# Nanobody substitutions at a helical site on a Microcoleus protein

A tyrosine stands out on the helical surface of the target, a four helix bundle protein from an unclassified Microcoleus. It lies between an arginine and a glutamate, beside a patch of leucines. The sequence shown may be a single domain of the protein.

Target: MSHREQYIWQRGIYLCQLCYELTKSFHPSELYGITSQIRCASVSIPANIAEGYGRVTRQEYIRYLRIALGSLRELDTHLVISEKVGFAAL

Starting nanobody (VHH): QVQLVESGGGLVRPGGSLRLSCAASGSISSFFAVGWYRQAPGKQRELVARIINPRTTKYADSVKGRFTISRDNAKNAVYLQMNSLKPEDTAVYYCNAFDLRSIDPDYWGQGTQVTVSS

The two are predicted to dock like this:
């Protein structure tokens, strides 16, 4: 249980790194637009995993994991939008 | 369930070349990132090269200019062209795919050995 929880936090950090690498290639005019949205959603994922890890009850822990999953779905949506409107470095 | 199978490893002299291949049972175009990692004996697994879908690449500093990652969506494969090989490149090389749609996002191959020696 604890190793898996540490693993998903570590992979959440790695996801943030990937999102920053990806968005470095986005047009600078999007720095406070879709770039900011992608980066913000990505950092929320490991942040909420860590917040849940510090909770006393299993129900609170699960609540924070659900918030992290919500951020993951938000991130995926932003990535789809960036591809469809052509912000990705093509 | 995605399976990754590496091939193309072997023994090569310093300065030589190898091309690693990673065949996927699922569509590689659906993964957020695909790439190659390596692990030498007694060391931690380290990034060699990766593609963040569709075309954003990153290389470890130690391999820039010598290695090239590519993918072929039609053949459902990821490649690592390794030129100017050095003894320091000796390691087991692993293919990785990173899937955003899973809380456990990683798929790993079993690895292929690359040995660079005189």
């Amino acid at each position: 249980m604890s190793h898996r929880e540490q693993y998903i936090w570590q992979r959440g950090i790695y996801l943030c790194q990937l999102c920053y690498e990806l968005t470095k290639s986005f047009h600078p005019s999007e720095l406070y637009g879709i770039t900011s949205q992608i980066r913000c959603a990505s950092v929320s994922i490991p942040a909420n995993i860590a917040e849940g890890y510090g909770r006393v009850t299993r129900q609170e822990y699960i609540r924070y994991l659900r918030i992290a999953l919500g951020s993951l779905r938000e991130l995926d949506t932003h990535l789809v939008i960036s591809e469809k409107v052509g912000f990705a470095a093509l | 369930q995605v399976q990754l199978v590496e091939s193309g490893g072997g023994l090569v002299r310093p300065g030589g070349s190898l091309r690693l291949s990673c065949a996927a049972s699922g569509s590689i175009s659906s993964f957020f990132a695909v790439g190659w990692y390596r692990q030498a004996p007694g060391k931690q697994r380290e990034l060699v090269a990766r593609i963040i879908n569709p075309r954003t690449t990153k290389y470890a500093d130690s391999v820039k200019g010598r290695f090239t990652i590519s993918r072929d969506n039609a053949k459902n494969a990821v490649y690592l062209q390794m030129n100017s090989l050095k003894p320091e490149d000796t390691a087991v090389y692993y293919c990785n795919a990173f899937d955003l749609r899973s809380i456990d996002p990683d798929y790993w191959g079993q690895g292929t050995q690359v040995t660079v020696s005189s």

All structures and binding effects described here are computed, and none has been measured. Residues are numbered sequentially along each chain, without an antibody numbering scheme. Each trial makes a substitution in the template, the best design so far, and is compared with it.

## 1. Asn53Leu

Asn53Leu, in CDR2, is predicted to be tolerated, with little change either way. The asparagine only grazes target Leu22, and the leucine does the same. A more hydrophobic side chain apparently gains nothing when it stays so peripheral, and the starting design remains the template.

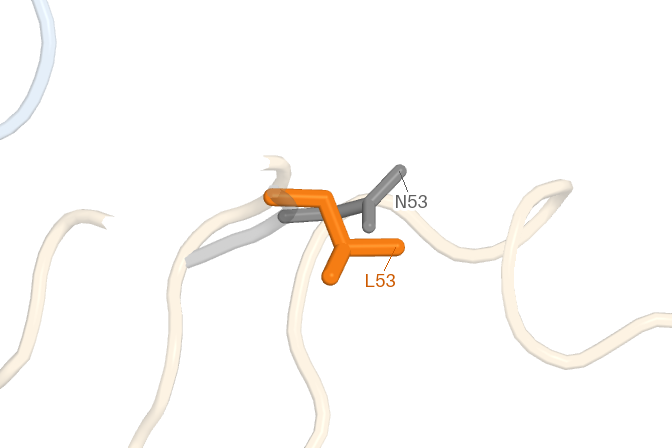
Asn53Leu in the close-up colours (old side chain gray, new one orange, target residues blue), here with no target residue near enough to draw. Here and below, any dashes link polar atoms that lie close in one sampled model; the discussion ignores those that don't recur across predictions.

## 2. Asp104Asn

The CDR3 substitution Asp104Asn is predicted to be neutral. The aspartate brushes target Tyr7, and the asparagine brushes Tyr7 and Ile8, while neighbouring binder Ile103 gains packing against target Leu69. The negative charge seems dispensable in this design, but removing it brings no benefit and the template is unchanged.

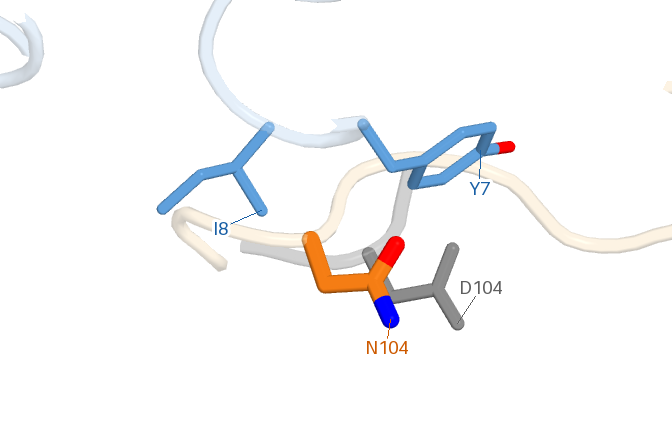
Asp104Asn with target Tyr7 and Ile8.

## 3. Asp106Glu

Asp106Glu, also in CDR3, is predicted to be damaging. The aspartate hydrogen-bonds to target Tyr7 and lies against target Arg11, forming a salt bridge with it. The variant cannot be placed reliably on the target. Since glutamate keeps the charge, its extra methylene may put the carboxylate out of register with these partners. Asp106 stays.

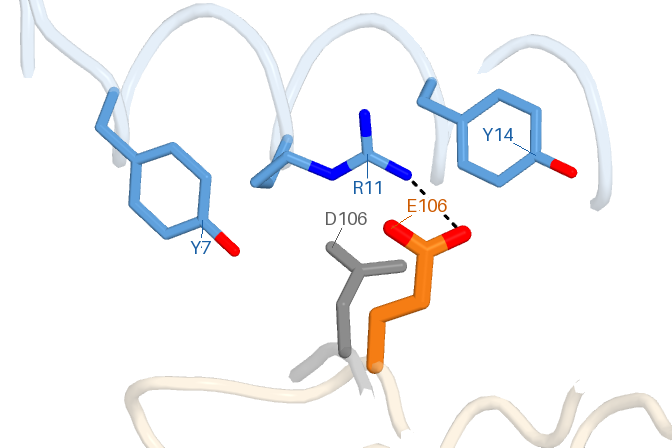
Asp106Glu with target Tyr7, Arg11 and Tyr14.

## 4. Arg50Lys

A damaging effect is predicted for Arg50Lys in CDR2. The arginine hydrogen-bonds to target Tyr14, packs against Tyr14 and Leu18, and forms a salt bridge with Glu21. No dependable complex emerges with lysine, which is not adopted. Positive charge alone appears insufficient, perhaps because the broad guanidinium group can serve several partners at once.

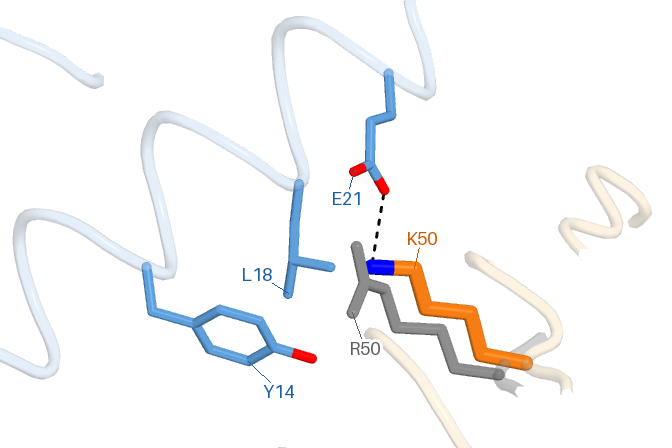
Arg50Lys with target Tyr14, Leu18 and Glu21.

## 5. Thr56Ile

Thr56Ile, in CDR2, is predicted to be damaging. The threonine sits at the fringe of target Glu21 and Leu22, and the variant's position on the target is uncertain. Such light contacts do not explain the loss, although a larger, nonpolar group may be unwelcome beside a carboxylate. The template keeps threonine.

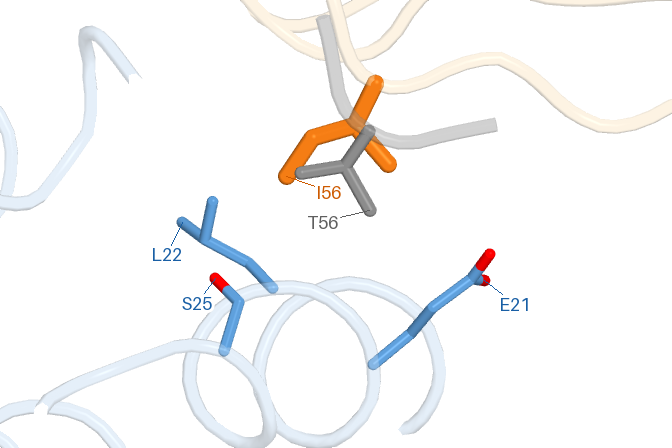
Thr56Ile with target Glu21, Leu22 and Ser25.

## 6. Arg50Asn

For Arg50Asn, the predicted effect is severely damaging. No reliable binding mode is found. Asparagine can form hydrogen bonds, but it is uncharged and probably too short to span target Tyr14, Leu18 and Glu21 as arginine does. The substitution is discarded.

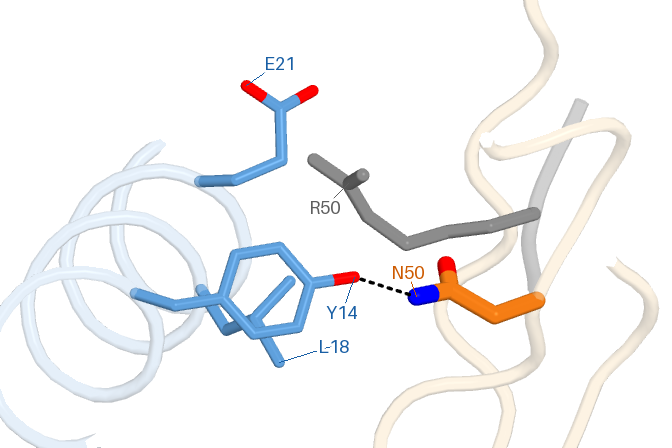
Arg50Asn with target Tyr14, Leu18 and Glu21.

## 7. Leu100Asn

Leu100Asn, in CDR3, is predicted to be strongly damaging. The leucine rests against target Leu15 and Leu72, whereas the variant has no well-defined placement. Asparagine is similar in size, so the likely problem is a polar amide on a hydrocarbon surface that offers it no hydrogen bonds. Leu100 is retained.

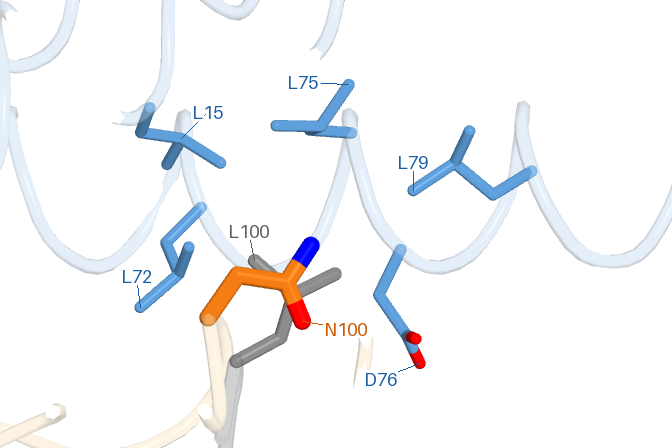
Leu100Asn laid onto the template's pose, with target Leu15, Leu72, Leu75, Asp76 and Leu79.

## 8. Arg50His

Arg50His is predicted to be damaging, and the resulting complex is too uncertain to interpret. Histidine offers a flat, hydrogen-bonding group, but it is shorter than arginine and mostly neutral at physiological pH. It is therefore unlikely to pair with target Glu21 while engaging Tyr14. The template stands.

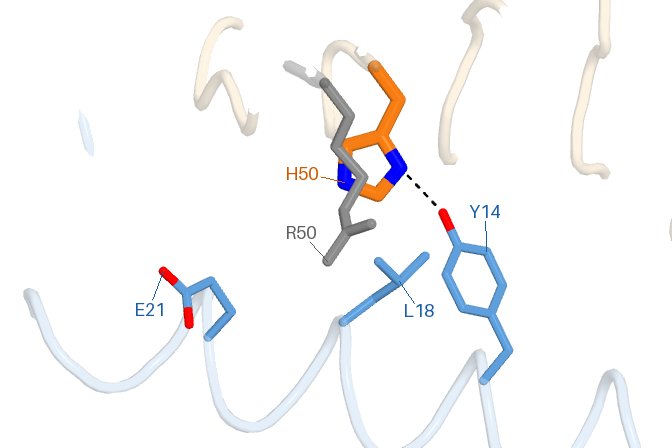
Arg50His with target Tyr14, Leu18 and Glu21.

## 9. Leu100Ala

A severely damaging effect is predicted for Leu100Ala. The variant does not dock convincingly. Alanine is nonpolar, but its methyl group probably cannot cover target Leu15 and Leu72. Together with the asparagine result, this suggests that the position needs both bulk and hydrophobicity, and leucine stays.

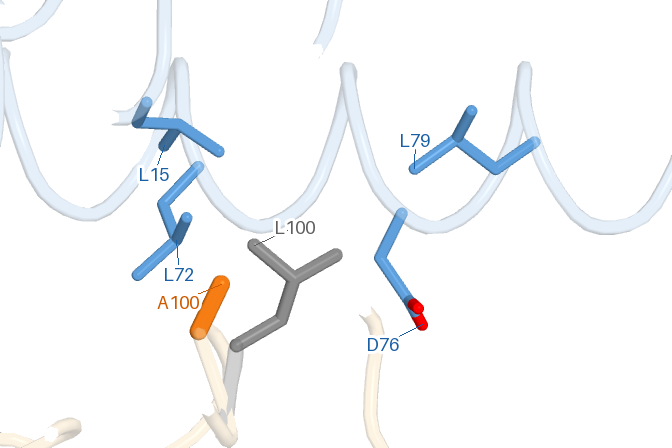
Leu100Ala laid onto the template's pose, with target Leu15, Leu72, Asp76 and Leu79.

## 10. Arg50Met

Arg50Met is predicted to be damaging. The modelled complex is again unreliable. Methionine could imitate the arginine's aliphatic stem against target Leu18, but it cannot supply the salt bridge to Glu21 or donate a hydrogen bond to Tyr14. The lysine, asparagine, histidine and methionine results all point to a need for reach, charge and hydrogen bonding together. Arg50 is kept.

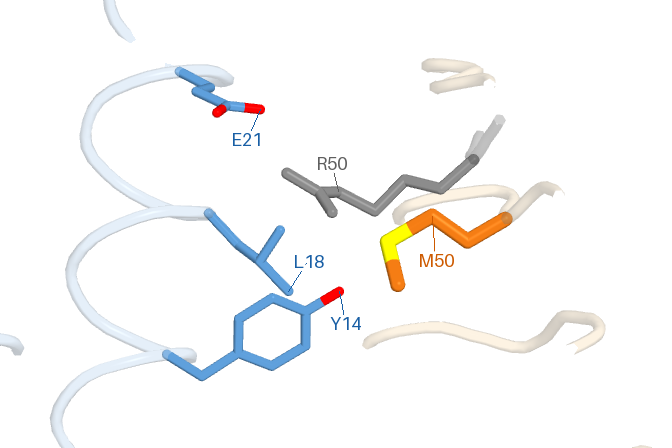
Arg50Met with target Tyr14, Leu18 and Glu21.

## 11. Lys58Pro

The prediction for Lys58Pro, in CDR2, is a damaging one. The lysine lies against target Glu21, and the proline variant has no trustworthy placement. Proline removes a positive charge near that glutamate and also constrains the backbone, and this trial cannot separate the two effects. It is not carried forward.

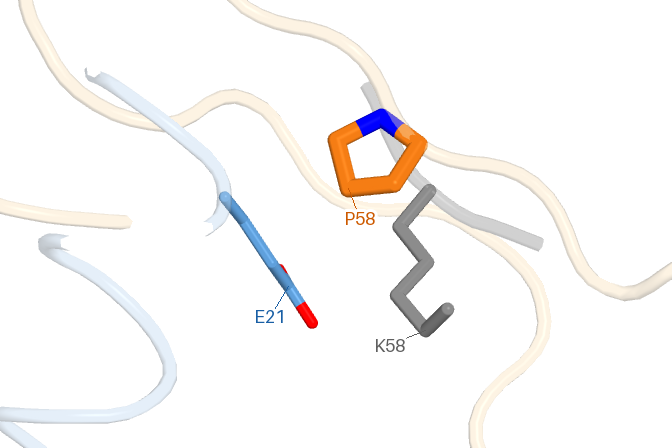
Lys58Pro with target Glu21.

## 12. Ala33Arg

Ala33Arg, in CDR1, is predicted to be highly damaging. The alanine makes only glancing contact with target Leu18, and the variant yields no credible complex. A long, charged side chain probably finds neither room nor a partner against this leucine. The starting design is still the template.

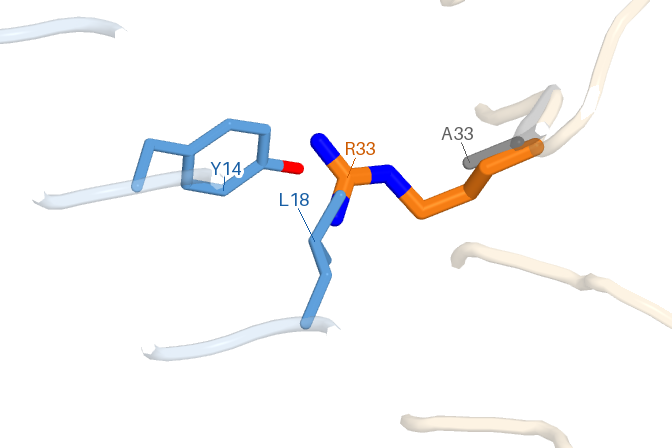
Ala33Arg laid onto the template's pose, with target Tyr14 and Leu18.

## 13. Phe32Leu

Phe32Leu, in CDR1, is predicted to be strongly advantageous. The phenylalanine packs against target Leu15, Leu18, Cys19, Leu22 and Leu79, whereas the leucine keeps only Leu18. Elsewhere, binder Ala33 settles onto target Leu18, binder Thr56 meets target Glu21, and binder Arg101 forms a salt bridge with target Asp76. Binder framework Tyr37 loses its hydrogen bond to target Tyr14, and binder Ile52 leaves target Glu21.

The position's own contacts shrink, so they do not account for the gain. A smaller hydrophobic side chain may instead let the surrounding loops seat better. This variant becomes the template.

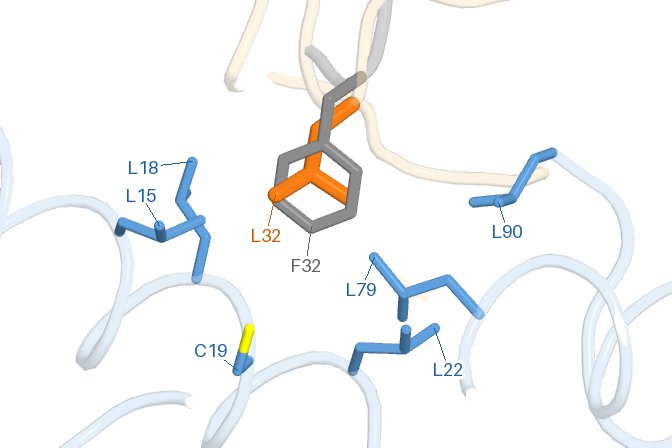
Phe32Leu with target Leu15, Leu18, Cys19, Leu22, Leu79 and Leu90.

## 14. Pro105Ile

An advantageous effect is predicted for Pro105Ile in CDR3. The proline packs against target Arg11, while the isoleucine hydrogen-bonds to it through the backbone. Binder Ile103 also gains a backbone hydrogen bond to Arg11 and packs against target Leu72, and binder Leu100 exchanges target Leu15 for Leu79. The salt bridge from binder Arg101 to target Asp76 is lost, as is a hydrogen bond from binder Asp104 to target Tyr7.

Removing the proline ring plausibly lets the loop turn its backbone carbonyls toward the arginine, so the benefit may owe more to conformation than to isoleucine itself. The substitution joins Phe32Leu in the template.

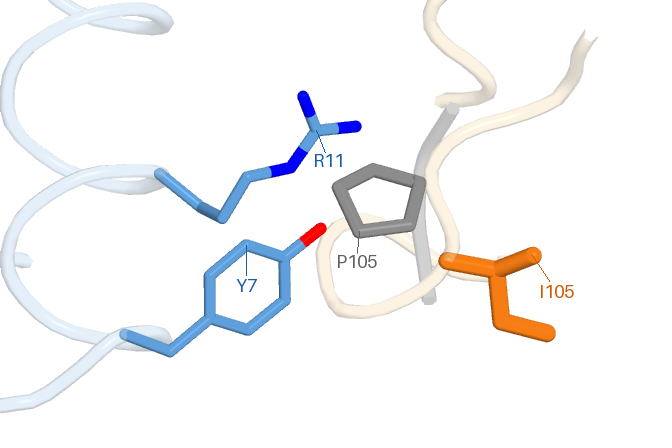
Pro105Ile with target Tyr7 and Arg11.

## 15. Asn53Asp

Asn53Asp is predicted to be advantageous. In the current template, the asparagine only skims target Leu22, Ala88 and Ala89. The aspartate packs against Ala89, in a target loop, and hydrogen-bonds to its backbone. Binder Pro54 also reaches Ala89, while binder Arg55 rests against target Ser25 and hydrogen-bonds to its backbone.

A carboxylate is a strong acceptor for a backbone NH and may anchor this edge of CDR2. Leucine offers no such group, though it was tried on an earlier template. Asp53 is carried forward.

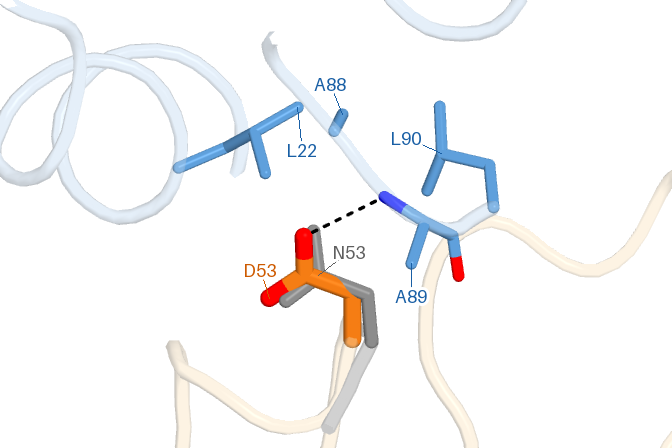
Asn53Asp with target Leu22, Ala88, Ala89 and Leu90.

## 16. Phe98Ser

Phe98Ser, in CDR3, is predicted to be severely damaging. The phenylalanine covers target Arg11, Tyr14, Leu15 and Leu18, whereas serine makes only faint contact with Arg11, Tyr14 and Leu18. Binder Leu32 also loses target Leu18, and binder Arg55 loses its packing and hydrogen bond at target Ser25. New packing of binder Phe31 against target Leu79, Val80 and Leu90 does not compensate. The ring appears to fill the centre of the interface, and it is retained.

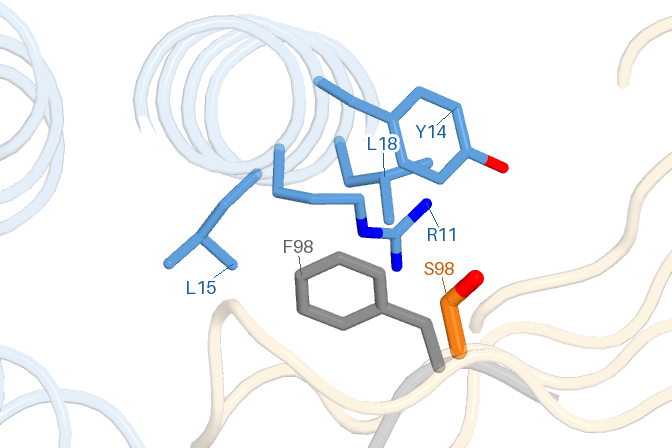
Phe98Ser with target Arg11, Tyr14, Leu15 and Leu18.

## 17. Leu32Ser

For Leu32Ser, the predicted effect is damaging. The leucine packs against target Leu18, but serine holds no consistent contact. Binder Phe31 again picks up target Leu79, Val80 and Leu90 without offsetting the loss. Since leucine outperforms both phenylalanine and serine, the position seems to suit a medium-sized hydrophobic side chain. The template is unchanged.

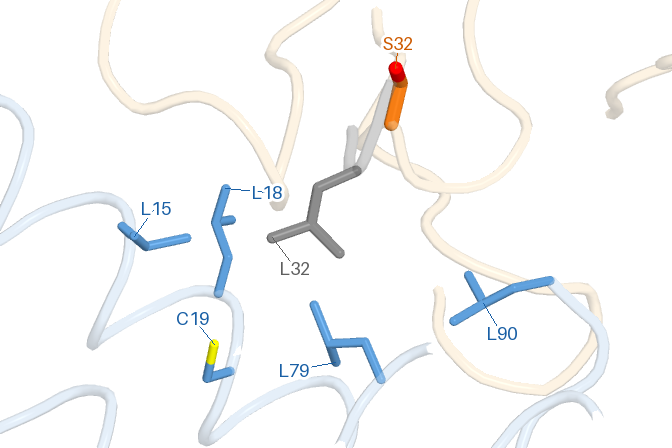
Leu32Ser with target Leu15, Leu18, Cys19, Leu79 and Leu90.

## The resulting design

The best design overall is Phe32Leu + Asn53Asp + Pro105Ile, from trial 15. It is predicted to be strongly advantageous relative to the starting nanobody, and its interface is modelled with confidence.

Final nanobody: QVQLVESGGGLVRPGGSLRLSCAASGSISSFLAVGWYRQAPGKQRELVARIIDPRTTKYADSVKGRFTISRDNAKNAVYLQMNSLKPEDTAVYYCNAFDLRSIDIDYWGQGTQVTVSS

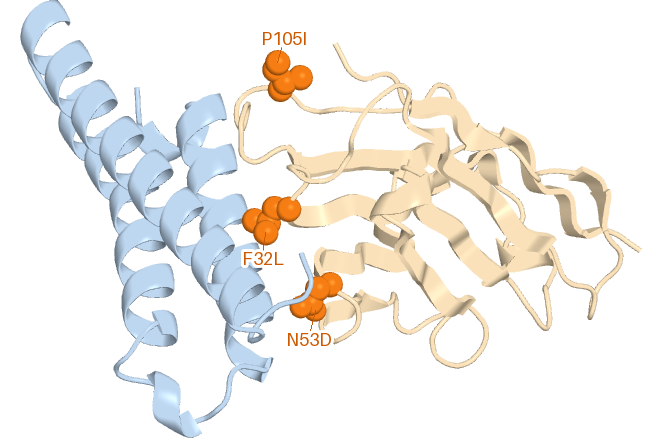
The final complex, with the target pale blue, the binder pale orange and the side chains that differ from the start as orange spheres.

## What the predictions favor

The predictions favor a hydrophobic centre bordered by precisely placed polar groups. At the centre, the binder's aromatic Phe98 covers target Arg11, Tyr14, Leu15 and Leu18. A medium-sized Leu32 and a small Ala33 also meet target Leu18, and binder Ile52 spans Leu18 and Leu22. A bulky, nonpolar Leu100 lies against target Leu79.

On one side, binder Arg50 links target Tyr14 and Glu21, and no replacement tried matches it. On the other, target Arg11 is best served by the short carboxylate of binder Asp106 and by the backbone at 103 and 105, with isoleucine preferred to proline at 105. At the rim, binder Asp53 and Arg55 hydrogen-bond to the target backbone at Ala89 and Ser25, respectively.

The changes to avoid in the binder are small or polar residues at 32, 98 and 100, arginine at 33, isoleucine at 56 and proline at 58. Even charge-preserving swaps at 50 and 106 are disfavored. Broader contact is not always better either, since the predictions prefer leucine at 32 to a phenylalanine that touches more of the target.